Mutations in a Minibinder Modelled Against Cmr5

The starting design was a helical minibinder of 92 residues, modelled with its third helix lying across the target and its second and fourth helices reaching in from the sides. The target was Cmr5, a protein associated with the CRISPR type III-B/RAMP module, from Pseudomonadota. Nothing was tested at the bench, and all structures and binding effects described here were computed.

Target sequence: MQMEEYELASASRRADVEMLLSGGNPRTTAAVHLGGVAVECKLKALIAEYHEIDAWEECSRRKKDPRLGQPIPRPGHGLFAAIKLMDTVYRKAKADPMFLSHLDRVMHPAGATSLDFIELRYVASELDRNALSSWQQSFRYVVNWLIKNKGS

Starting design: MSAKEKVIKAIEAIARKKPNKKSVRKARKTFQELEDWVEETDDGLANRAGDDIARIDFYIDQYLDSPDENNKELISRIKDSYRDLLAKLRKA

On the third helix, binder D51 hydrogen-bonded to the backbone of target L79, F80 and A81, while binder A54, R55 and F58 gathered around target F80. Binder E35 and D57 formed salt bridges with target K84, binder R55 with target D104, and binder D61 with target K94. From the fourth helix, binder R77 and D84 hydrogen-bonded to target S101 and T113, respectively. Each candidate was made from the best design at the time, called the template, and was compared with it. All mutations were in the binder.

The first candidate changed K to M at position 91, on the fourth helix, where the lysine only grazed target E119. The mutation was predicted to be harmless but brought no gain, so the starting design remained the template. Methionine made no lasting contact with the target, and the lysine had probably contributed little.

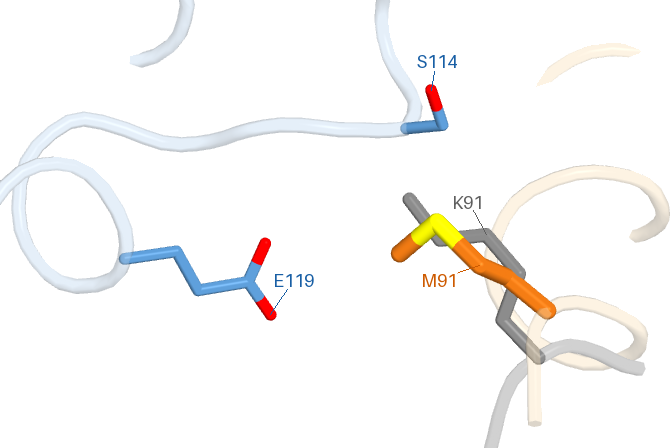
K to M at position 91 near target S114 and E119, with the old side chain in gray, the new one in orange and target residues in blue. Each close-up shows one of several predicted models, with close polar atoms joined by dashes; the description keeps to bonds found in a majority of the models.

The next combined D to K at position 36 with D to S at position 61. D36, on the second helix, had no regular partner on the target, whereas D61 lay against target K94 and formed a salt bridge with it. Together the mutations were expected to enhance affinity, and both entered the template. K36 stayed clear of the target, S61 kept the contact with K94 without the charge pairing, and binder A54 lost touch with target K84. These contacts did not explain the gain, and neither mutation could be credited separately.

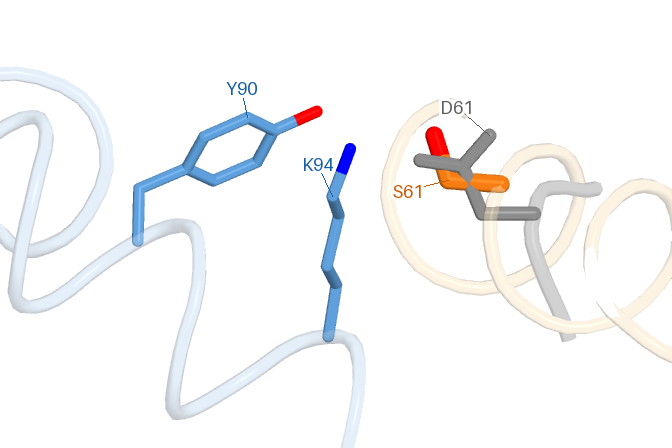
D to S at position 61, with target Y90 and K94.

D to T at position 51 was then paired with Q to N at position 62. Besides its backbone hydrogen bonds, D51 rested against target G78 and F80, while Q62 lay by target L100. This pair was predicted to be very harmful and was discarded. The binder could no longer be placed reliably on the target. The short, branched, neutral threonine may have been unable to reproduce the aspartate's bonds, although shortening residue 62 could also have mattered.

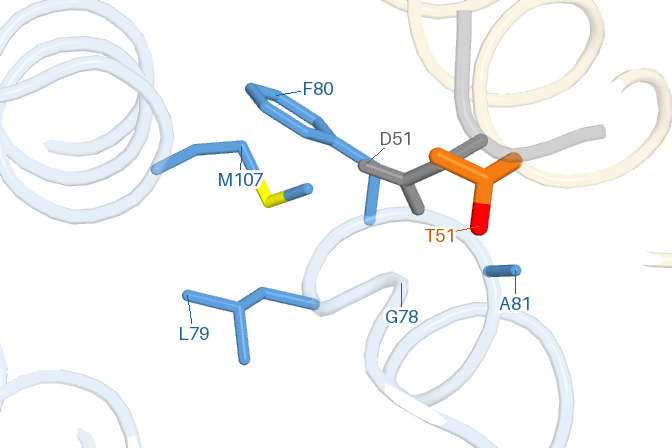
D to T at position 51, with target G78, L79, F80, A81 and M107.

Another candidate changed D to F at position 52, where the aspartate on the third helix made only glancing contact with target H108. The mutation was predicted to be helpful, and this candidate became the template. F52 settled against H108, plausibly because an aromatic ring offered the histidine a broader surface than a small carboxylate did. Elsewhere, binder R28 gained a hydrogen bond to target Y90 and binder K88 a salt bridge to target E119, while binder Y59 lost its hydrogen bond to target D104.

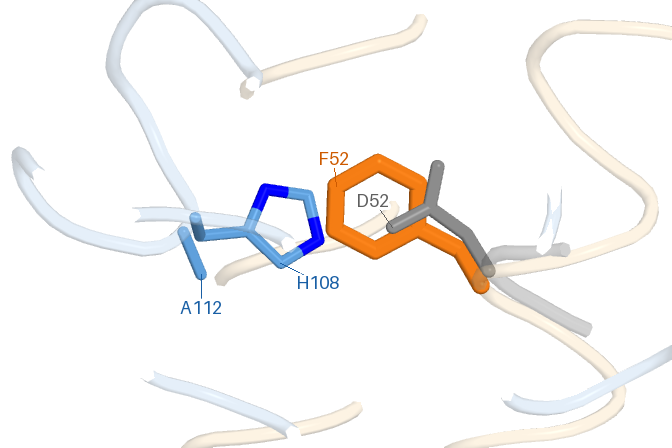
D to F at position 52, with target H108 and A112.

S to F at position 66, in a loop, came with L to V at position 85, on the fourth helix. Neither original residue touched the target consistently. The combination was expected to reduce affinity and was not kept. F66 reached target K94 and A95, V85 made no contact, and binder Y59 and Q62 picked up target L100 and P97, respectively. However, the links from binder R28 to target Y90 and from binder K88 to target E119 disappeared. Either the bulky ring or altered packing within the binder may have shifted the fit.

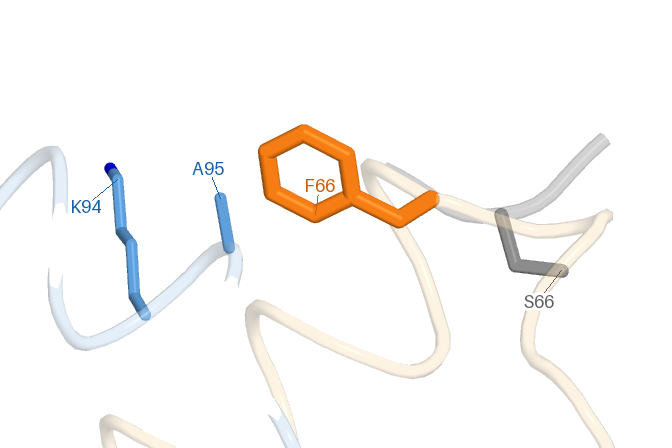
S to F at position 66, with target K94 and A95.

A further candidate changed D to N at position 51 and F to H at position 52, replacing the residues that bound the target backbone at L79 to A81 and lay against target H108. The prediction was that these mutations were harmful, so the template stood. N51 bonded to L79 and F80 but not A81, and additionally touched target M107, while H52 merely brushed target H108 and A112. Either loosened contact could have been responsible.

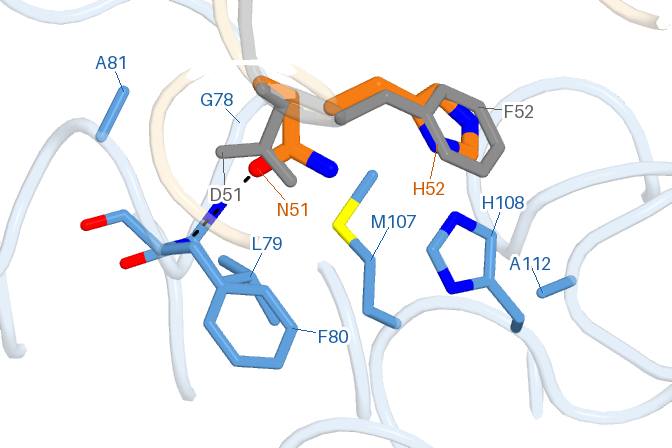
D to N at position 51 and F to H at position 52, with target G78 to A81, M107, H108 and A112.

D to N at position 51 was also examined alone, exchanging the backbone-binding carboxylate for an amide of similar shape. This too was expected to reduce affinity and was set aside. N51 kept the hydrogen bonds to target L79, F80 and A81 and touched target M107, while binder A54 and Q62 gained contacts with target K84 and P97, respectively. The likely cost was therefore the charge. L79 to A81 begin a target helix, and the exposed backbone NH groups at such a helix end generally favor an anion. Because this mutation sufficed for a loss, the effect of H52 remained unresolved.

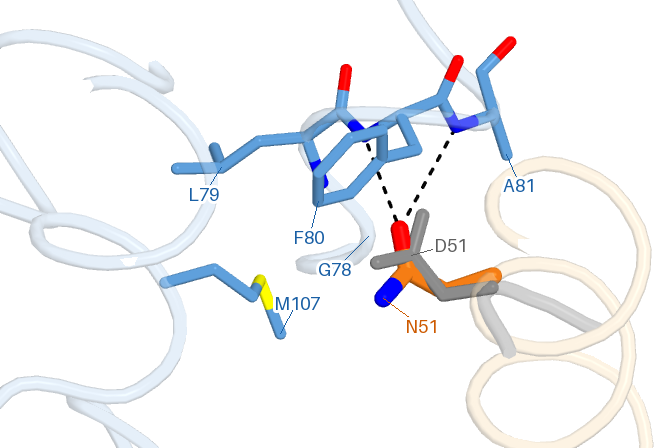
D to N at position 51, with target G78, L79, F80, A81 and M107.

F to Q at position 58 was combined with D to E at position 65. F58 occupied a pocket lined by target F80, I83, K84, Y90, A93, K94 and L100, and D65 formed a salt bridge with target K94 in the template. A large reduction in affinity was expected, and the candidate was dropped. No dependable binding arrangement emerged. Placing a polar amide in a largely hydrophobic pocket seemed a likelier cause than lengthening an acidic side chain, but the mutations were not separated.

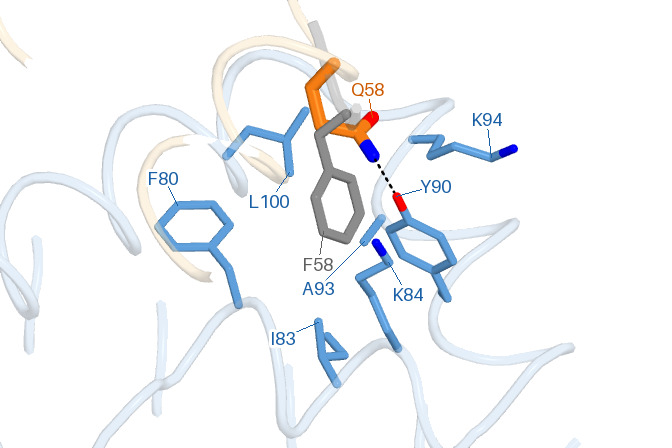
F to Q at position 58, with target F80, I83, K84, Y90, A93, K94 and L100.

The following candidate carried E to K at position 40 and N to G at position 47, on the second and third helices, where neither residue had a stable target contact. Predicted to be harmless, with no advantage, the pair left the template unchanged. Both replacements stayed off the target, which probably explained the tolerance, although binder R48 came to touch target E119.

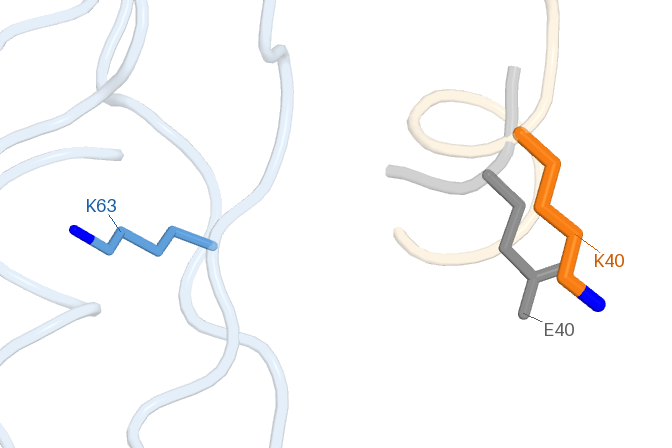
E to K at position 40, with target K63.

D to R at position 51 replaced the aspartate at the start of the target helix with a long, positive side chain. The mutation was predicted to be severely harmful and was rejected. The model found no convincing placement for the binder. Arginine presumably brought both excess bulk and an unsuitable charge to the backbone NH groups, consistent with the smaller penalty for neutral asparagine.

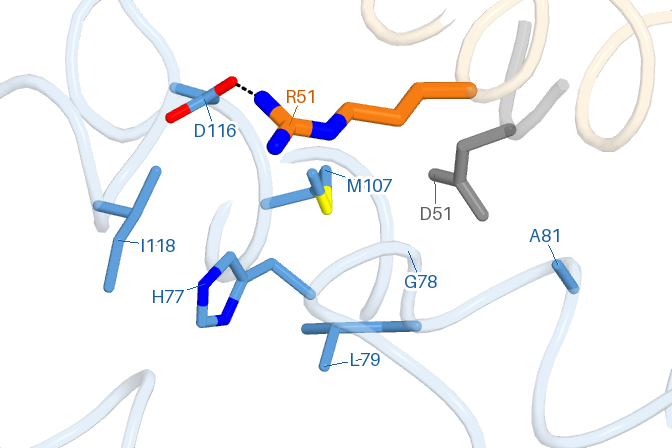
D to R at position 51, with target H77, G78, L79, A81, M107, D116 and I118.

K to N at position 88 removed the fourth-helix lysine that paired with target E119. Little change in affinity was expected, and the template retained lysine. N88 had no persistent contact with the target, suggesting that this peripheral salt bridge was worth little, as is common for charges exposed to water.

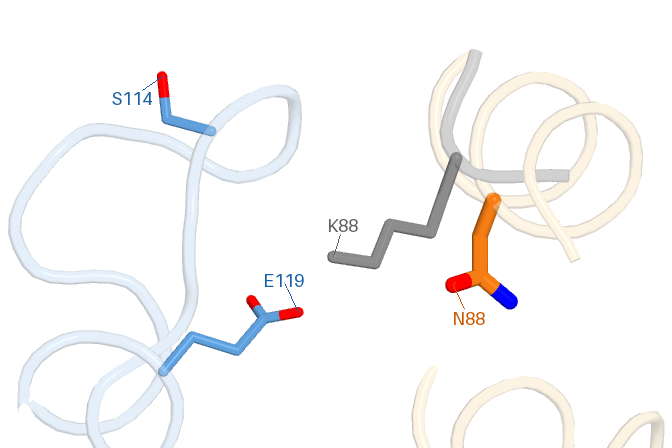
K to N at position 88, with target S114 and E119.

In the next candidate, E to A at position 39 shortened a second-helix residue that did not engage the target. The change was predicted to be harmless, though no improvement, and was not adopted. Alanine was likewise out of contact, so there was apparently no interaction to lose.

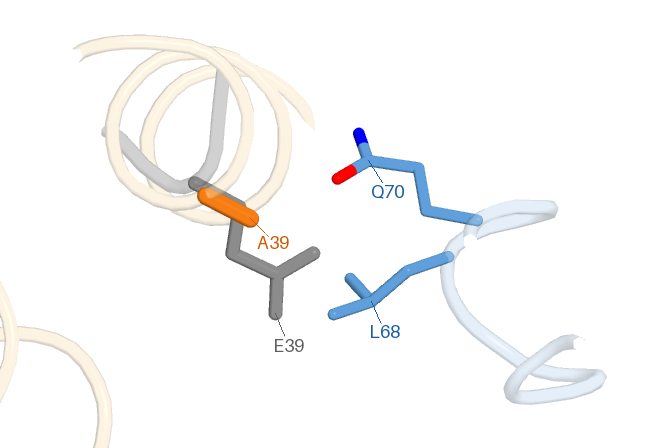
E to A at position 39, with target L68 and Q70.

E to Q at position 39 removed the charge of the same uninvolved glutamate while keeping its length. Again the expected affinity was about that of the template, which was kept. Glutamine also found no partner, supporting the view that neither size nor charge mattered much here.

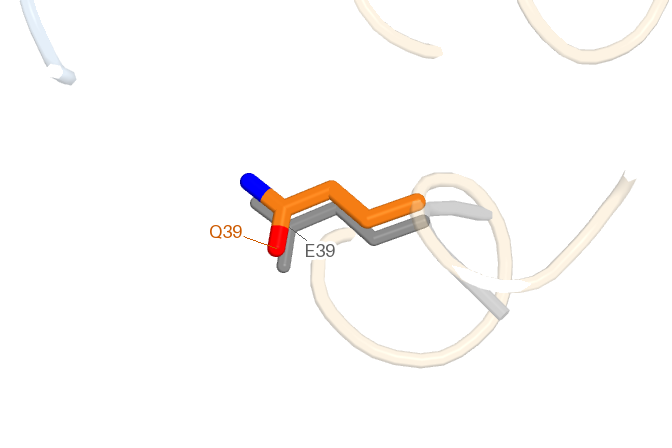
E to Q at position 39, with no target residue near enough to be drawn.

A to F at position 54 enlarged a third-helix residue that sat against target F80 and A81. It was expected to reduce affinity sharply and was not carried forward. F54 touched the same residues and binder F52 reached target S114, but binder F58 lost target K84 and A93, and binder D84 lost target A112. The ring probably acted as a wedge, partly lifting F58 from its pocket.

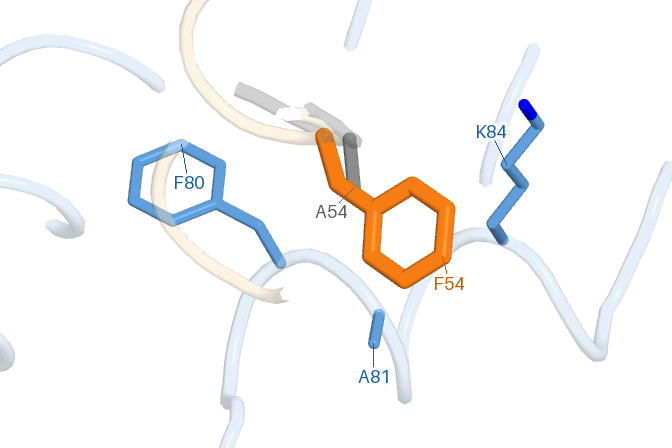
A to F at position 54, with target F80, A81 and K84.

N to D at position 47 accompanied Q to E at position 62. N47 lay off the interface, while Q62 hydrogen-bonded to the backbone of target K94 and leaned on target L100. The pair was predicted to be highly harmful, and the template was retained. D47 made no contact, and E62 touched target P97 in place of the glutamine's partners. Binder R28 lost its bond to target Y90, although binder K88 gained a salt bridge with target D116. A carboxylate cannot donate a hydrogen bond to a backbone carbonyl, which may explain the loss, but a contribution from D47 could not be excluded.

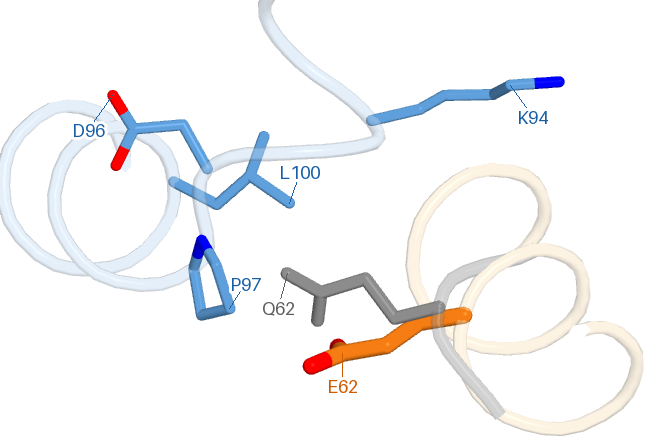
Q to E at position 62, with target K94, D96, P97 and L100.

R to L at position 77 and D to Y at position 84 were introduced together on the fourth helix. In the template, R77 skimmed target P97 and D84 rested against target A112. A steep fall in affinity was expected, and neither mutation was kept. L77 lost contact with the target, while Y84 touched target A112 and T113. These modest changes did not account for so large an effect.

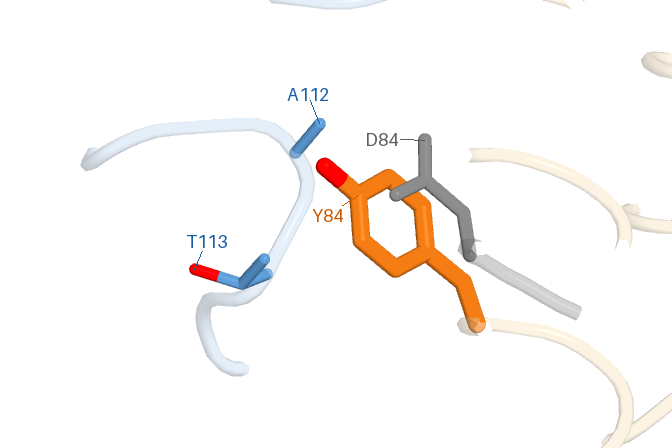
D to Y at position 84, with target A112 and T113.

R to K at position 55 altered the residue that lay against target F80 and formed a salt bridge with target D104. Although conservative, it was predicted to be harmful, and arginine was kept. K55 preserved both interactions and pressed against D104, while binder Q62 gained contact with target K94. No lost contact explained the result, but arginine's flat guanidinium group may have suited the aromatic ring and the carboxylate better than a lysine amine.

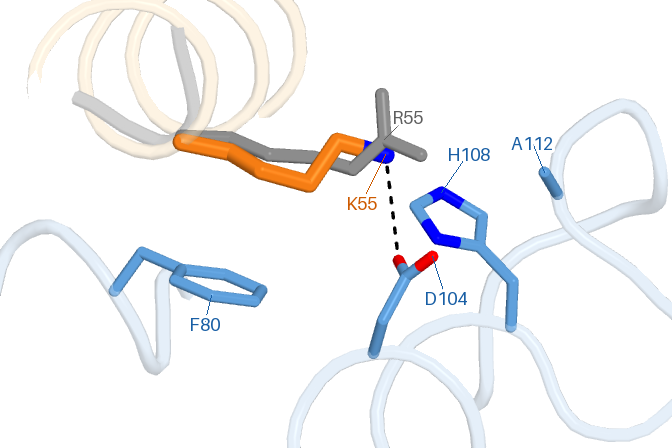
R to K at position 55, with target F80, D104, H108 and A112.

The best design overall thus carried D to K at position 36, D to F at position 52 and D to S at position 61. It was expected to bind far better than the starting design, and its interface was modelled with confidence. In this complex, binder S61 hydrogen-bonded to target Y90.

Final design: MSAKEKVIKAIEAIARKKPNKKSVRKARKTFQELEKWVEETDDGLANRAGDFIARIDFYISQYLDSPDENNKELISRIKDSYRDLLAKLRKA

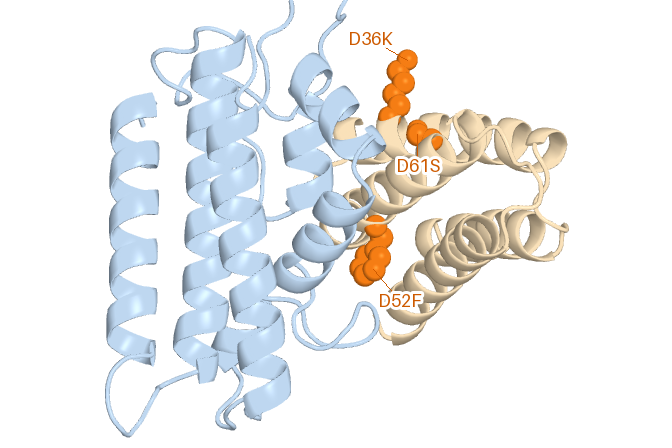
The final complex, with the target in pale blue, the binder in pale orange and the side chains differing from the start as orange spheres.

Overall, the predictions favored an interface carried by the binder's third helix. The clearest preferences, each supported by a single mutation, were aspartate at position 51 to cap the target helix at L79 to A81, phenylalanine at 52 against target H108, a small residue at 54 facing target F80 and A81, and arginine at 55 between target F80 and D104. Paired mutations also pointed, less firmly, to phenylalanine at 58 in the hydrophobic pocket and glutamine at 62 beside the backbone of target K94, and were compatible with serine at 61. Binder positions 39, 40, 47, 88 and 91 tolerated at least some change without predicted benefit. The predictions argued against neutralizing or reversing the charge at 51, adding bulk at 54, substituting lysine at 55, and making the paired hydrophobic replacements at 66 and 85 or at 77 and 84. Polarity at 58 and negative charge at 62 were also probably best avoided.